# A helical minibinder on a STAS domain protein

The starting design is a 67-residue minibinder that lays its first and third helices against a STAS domain-containing protein from an Omnitrophica bacterium. Every structure and every effect on binding described here is predicted by computation, not measured.

Target sequence: MSSENSKFDQESRVEDGIVIWEVNGALRQDNLGDLKKKLGKLLHEGHHYFIFDFEGLNALDSQGIGFFISALREIRSRNGRMVLIRVDAKFAALFELTLLNRVFEMFTDLETAKKSFGPVKDKEPV

Starting binder: MSEKELFSSAEKVLSALFESQGLSLSDKMLNRLKKEAKKIETDDEYLEFLVEFFKKYKKAAKKEQKQ

Here is the predicted structure of the unmutated complex.
Amino acid sequence: MSSENSKFDQESRVEDGIVIWEVNGALRQDNLGDLKKKLGKLLHEGHHYFIFDFEGLNALDSQGIGFFISALREIRSRNGRMVLIRVDAKFAALFELTLLNRVFEMFTDLETAKKSFGPVKDKEPV
Amino acid sequence: MSEKELFSSAEKVLSALFESQGLSLSDKMLNRLKKEAKKIETDDEYLEFLVEFFKKYKKAAKKEQKQ
Repeated sequence: MSSENSKFDQESRVEDGIVIWEVNGALRQDNLGDLKKKLGKLLHEGHHYFIFDFEGLNALDSQGIGFFISALREIRSRNGRMVLIRVDAKFAALFELTLLNRVFEMFTDLETAKKSFGPVKDKEPV
Repeated sequence: MSEKELFSSAEKVLSALFESQGLSLSDKMLNRLKKEAKKIETDDEYLEFLVEFFKKYKKAAKKEQKQ
């Protein structure tokens, strides 16, 4: 049985100095290499502010959770910020059980998340 | 954040990460997890702990599974 409707894809764009990164489908180990590589390139290019949009995400296993944990660490090590938006209730419940809800900043929508970065696009001081 | 809550949550995350690699946390690693989790005082430290513990002990878990 194929999970074609759960095929993973992702794309990103920059709005107001923030990388808006959409993740869709089922995030599995096979997809992590490309995500890690793209994150590294974006950080190297000077992008330090990220919003991951989970609206299209149908499945997230422990490997995918590991990616977001590591991504948050890398982004914060460069005085950046990572937030998640439109996190489905099943993922939010998992985050609560593991205390990741205290580590991941989450907002319901893009505009609220963008406002949380403020009007200045400078790096947050350490 | 209570010491017991942090240990329980870290155990859940790390067990899932190890299982996804075909590995499990041994009793020795669980004891180390408990001891090291006592040092966590902030959310940032929790994040760092998860990453570093998994990296550090993944090799040890692989060795024990093959034995």

Binder helix 1 runs from the target's L99 and T98 across to its S62 and Q63. Helix 3 sets L47 and V51 against the target helix bearing I69, L72 and R73, while its acidic residues pair with target R73, R76 and R102. Each mutant is compared with the incumbent, the best design so far.

## Helix 1 and the surface around target S62 and T98

The first mutant combines A16T and E48R. A16 makes a backbone hydrogen bond to target S62, and E48 forms a salt bridge with target R73. Predicted binding is reduced, and the binder has no reliable placement from which to read contacts. Putting an arginine opposite an arginine is a plausible cause, though threonine also suits a helix less well than alanine.

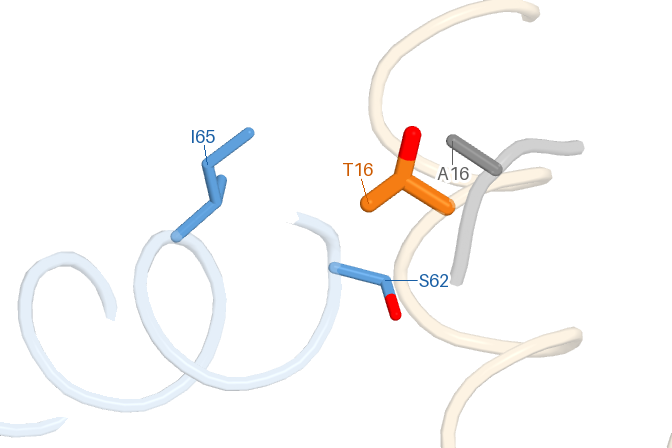
A16T beside target S62 and I65, with the old side chain gray, the new one orange and target residues blue. Each close-up shows one of several predicted models, with close polar atoms joined by dashes; a bond that most other predictions lack is treated as absent in the text.

Next come L6K and S20R. L6 grazes target L99, while S20 hydrogen-bonds to target S62 and rests against Q63. The modelled interaction gets weaker and the docking becomes uncertain. Arginine may be too large for the serine's niche, and lysine brings charge to a hydrophobic edge.

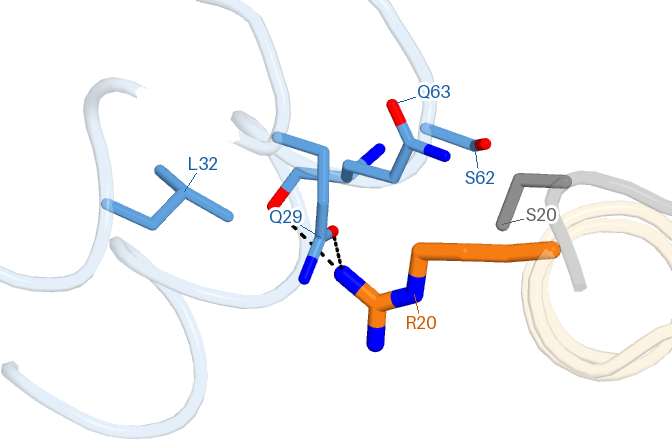
S20R with target Q29, L32, S62 and Q63.

S9T and Q21S alter a serine lying against target T98 and L99 and a glutamine that just reaches target Q63. This mutant comes out behind in the prediction, with no settled orientation. Since Q21 contributes little contact, I suspect that threonine's extra methyl crowds a close approach.

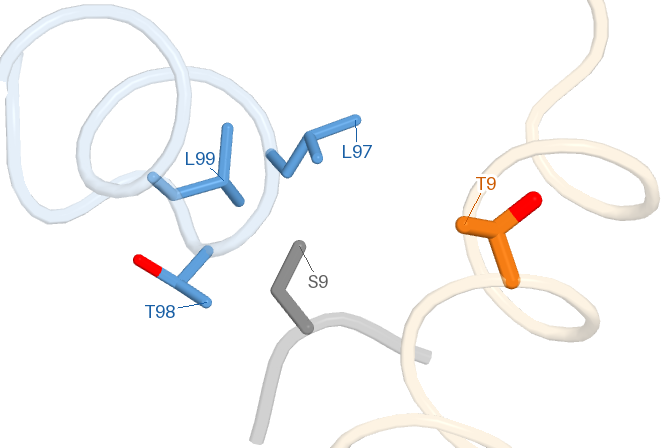
S9T overlaid on the starting design's pose, with target L97, T98 and L99.

## Helix 3 between target R73 and L99

Y46F is paired with V51I. Y46 hydrogen-bonds to the backbone of target T98 and lies against L99; V51 contacts target I69 and R73. Although both replacements are conservative, the pair is computed to be unfavorable, and the complex is poorly defined. Phenylalanine lacks the hydroxyl that presumably makes the hydrogen bond, and isoleucine may fit its site less well.

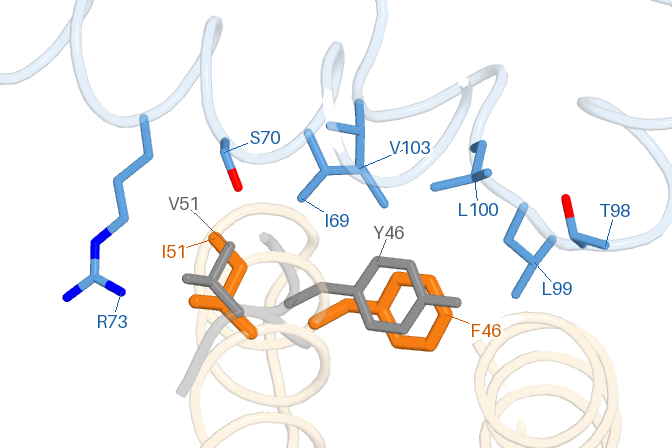
Y46F and V51I among target I69, R73, T98, L99 and V103.

Y46M removes that tyrosine's ring as well, and E52Q neutralizes a salt-bridge partner of target R73. Together they are predicted to be damaging. No dependable geometry emerges, but each gives up a specific polar interaction, so either could be responsible.

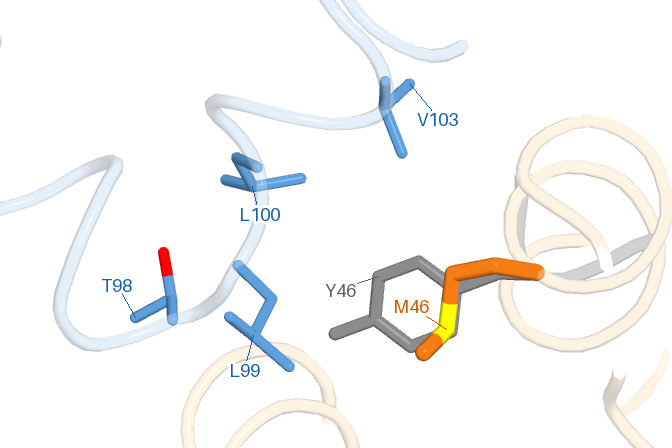
Y46M near target T98, L99, L100 and V103.

E48Q and V51S both change residues that lean on target R73, the first through a salt bridge, the second while also touching target I69. Predicted binding is reduced, leaving the binder's position in doubt. The arginine probably benefits from both a countercharge and nonpolar cover along its stem, and this mutant takes away some of each.

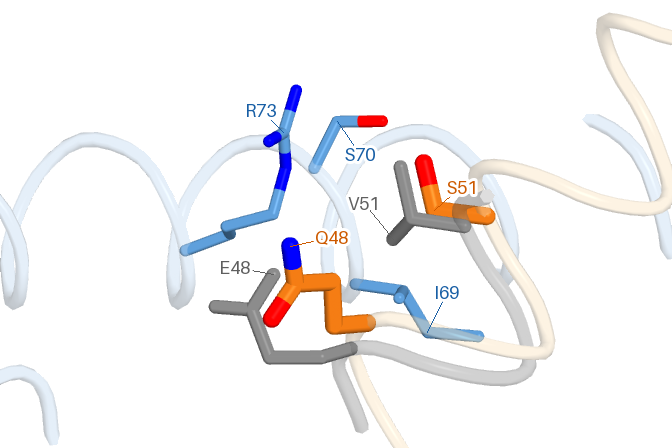
V51S and E48Q facing target I69, S70 and R73.

## The flanks of target T98 and R73, and binder positions off the interface

S9N and V51L enlarge the residues against target T98 and L99 and against target I69 and R73, respectively. The mutant falls behind in the prediction and does not dock convincingly. Position 9 may lack room, while leucine's different branching may not reproduce the valine's fit.

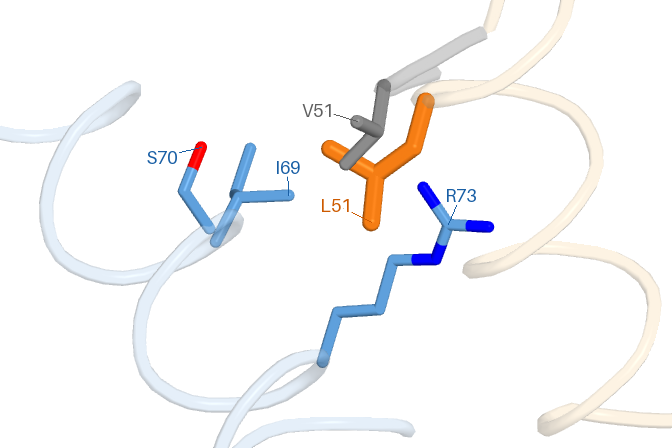
V51L alongside target I69, S70 and R73.

K12R and E52D both conserve charge. K12 only brushes target L97 and T98, and E52 pairs with target R73. Predicted binding is essentially unchanged. R12 now hydrogen-bonds to the backbone of target L97 and rests on T98, and D52 keeps the salt bridge. Charge seems to matter more than length at position 52. The new contacts bring no net gain, and the starting design remains the incumbent.

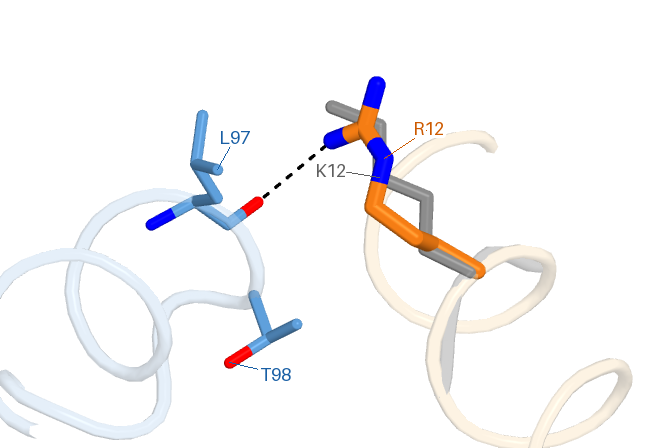
K12R next to target L97 and T98.

M29L, in helix 2, and K66N, in the tail, replace residues with no lasting target contact. They are predicted to be tolerated, with no real gain, and are not kept. Neither new side chain engages the target. Binder L17 loses its contact with target S62, as S20 does its hydrogen bond, which suggests that those interactions are dispensable.

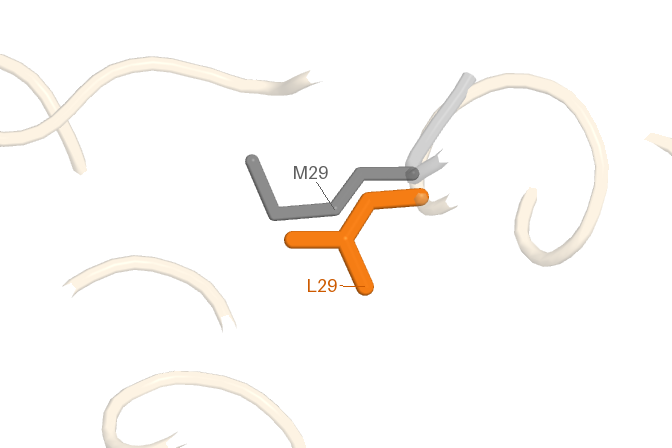
M29L, with no target residue close enough to be drawn.

## Hydrophobic contacts and their polar rim

Y46L and E52S return to the tyrosine bonded to target T98 and the glutamate paired with target R73. The modelled interaction weakens, without a trustworthy pose. Phenylalanine, methionine and leucine have now all appeared at position 46 in mutants that fall behind. That points toward the hydroxyl, although each came with a second replacement.

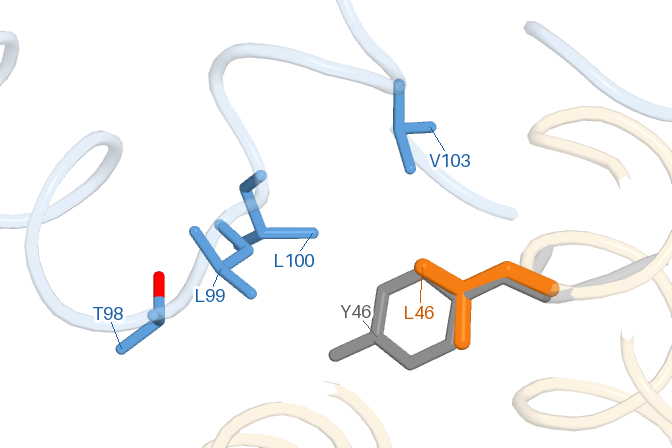
Y46L with target T98, L99, L100 and V103.

A16H puts a ring on the residue whose backbone bonds to target S62, and D43E lengthens the salt-bridge partner of target R102. The combination is computed to be unfavorable, and where the binder sits is unclear. Histidine may be an awkward shape here, or the longer acid may be to blame.

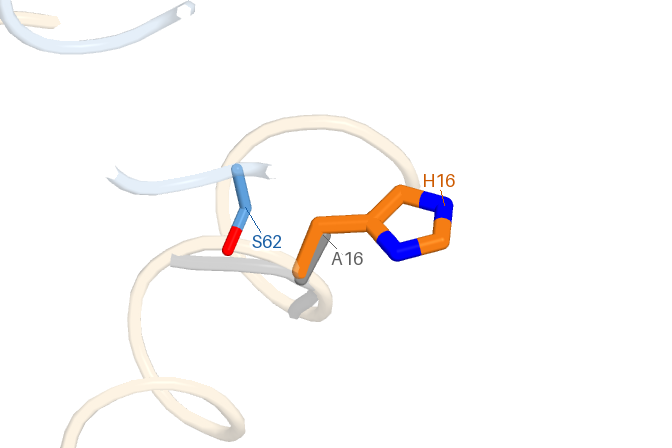
A16H overlaid on the starting design's pose, beside target S62.

L47F and L50R change a leucine nestled among target I69, L72 and R73 and another lightly touching target I69 and L100. The pair is predicted to be damaging, and no clear binding mode survives. Phenylalanine could overfill its site, while arginine brings a charge into nonpolar surroundings.

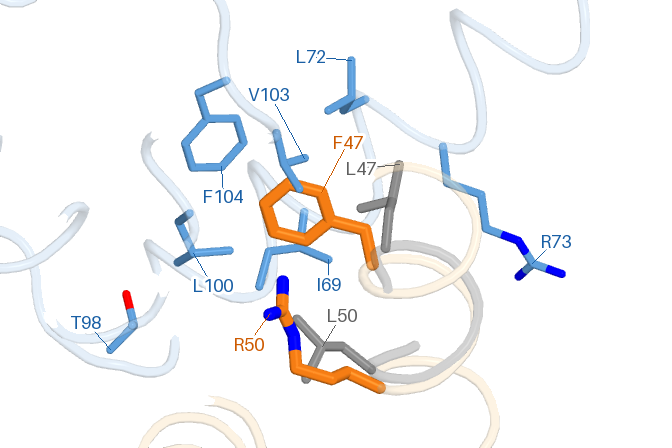
L47F and L50R overlaid on the starting design's pose, with target I69, L72, R73, L100 and V103.

V13F enlarges a valine resting on target T98, and L47N makes the leucine against target I69, L72 and R73 polar. Again predicted binding is reduced and the placement unreliable. Asparagine is likely a poor match for this greasy patch, and the ring at position 13 may add crowding.

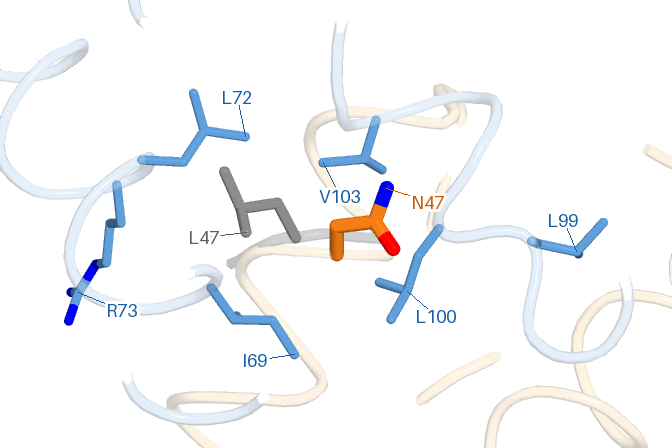
L47N overlaid on the starting design's pose, with target I69, L72, R73, L100 and V103.

L50N and V51I alter neighbors that both reach target I69, the leucine only faintly. This mutant comes out behind in the prediction, with contacts too uncertain to interpret. L50 may help hold the binder's own helices together, a job asparagine would do badly, though isoleucine at position 51 is also under suspicion.

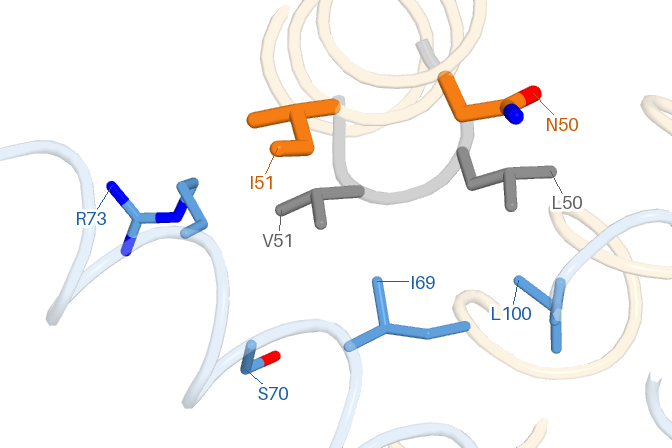
V51I and L50N near target I69, S70, R73 and L100.

## Helix 1 against target S62 and L99

S9G strips the side chain that meets target T98 and L99, and A16M extends the residue backbone-bonded to target S62. Predicted binding is greatly improved, and this mutant becomes the incumbent.

G9 only skims target L97, T98 and L99. M16 keeps the backbone hydrogen bond and adds packing against target S62. Binder S20 trades its hydrogen bond to that serine for packing, L17 leaves it, and L47 loses touch with target I69.

My reading is that glycine lets the helix settle where threonine and asparagine would be too bulky, while flexible, unbranched methionine adapts to the surface in a way threonine and histidine may not. The two replacements arrive together, so neither can take the credit alone.

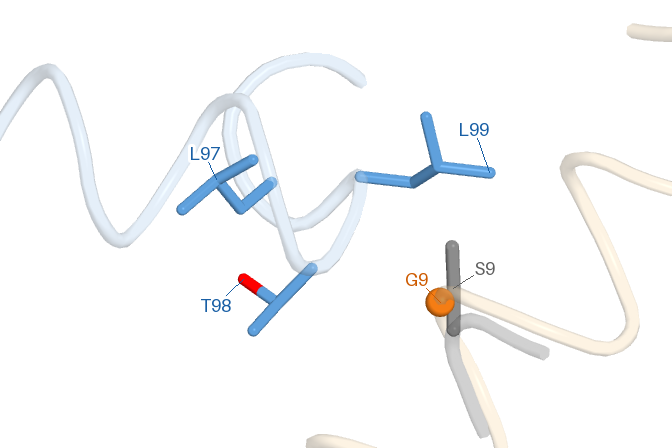
S9G opposite target L97, T98 and L99.

## Around target R102

On this new background come M1F and D43E. M1 lies against target L99 and R102, and D43 now touches R102 without a salt bridge. The modelled interaction gets weaker, so the incumbent stands. E43 restores the salt bridge and binder Y46 gains contact with target V103, but F1 keeps only target R102. Losing the contact with target L99 may outweigh those gains, or glutamate may simply not suit position 43.

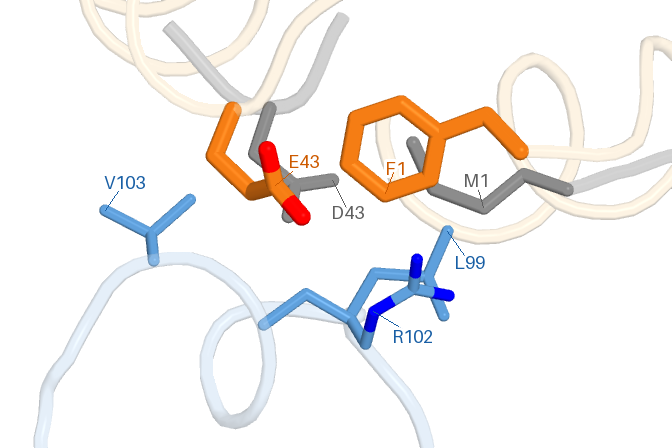
D43E and M1F by target L99, R102 and V103.

S2T changes a residue with no persistent target contact, and D43P replaces the aspartate resting on target R102. The pair is predicted to be advantageous and is carried forward. T2 stays off the target, P43 packs against target R102, and binder Y46 reaches target V103. That last contact also appeared in the previous mutant, so the contacts do not explain the gain well. Proline often suits the first turn of a helix and may steady helix 3, but a contribution from T2 cannot be excluded.

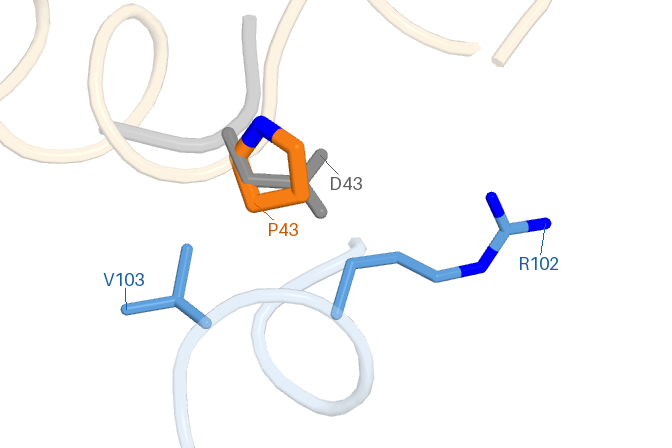
D43P beside target R102 and V103.

## What the target wants from a binder

The best design overall carries S2T, S9G, A16M and D43P. Its predicted binding is greatly improved over the start, and its interface is modelled with confidence.

Final binder: MTEKELFSGAEKVLSMLFESQGLSLSDKMLNRLKKEAKKIETPDEYLEFLVEFFKKYKKAAKKEQKQ

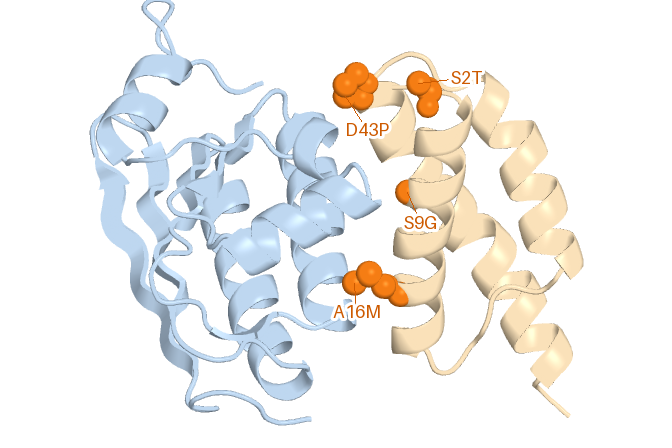
The whole final complex, with the target pale blue, the binder pale orange and side chains that differ from the start as orange spheres.

Along helix 1, the predictions favor glycine at position 9 together with methionine at 16, which in the final model covers target S62 and I65. Binder M1, L6, K12 and V13 line the target's stretch from L97 to L100, and the small S20 sits against target S62 and Q63.

On helix 3, they favor keeping Y46 for its hydrogen bond to the target T98 backbone and its packing on L99 and V103. Aliphatic residues suit the middle: L47 against target L72, R76 and V103, V51 against target R73, and L50 alongside. Acids belong opposite the target's arginines, with D44 at R76 and E48 and E52 at R73, though aspartate also serves at 52. Target R102 appears content with packing from proline at 43 and needs no salt bridge.

The predictions argue against larger side chains at binder positions 9, 13 and 20, threonine or histidine at 16, glutamate at 43, loss of the Y46 hydroxyl, polar residues at 47 or 50, reshaping L47 or V51, and removing negative charge near target R73. Every replacement was tested as one of a pair, so each of these preferences is an inference from the pattern.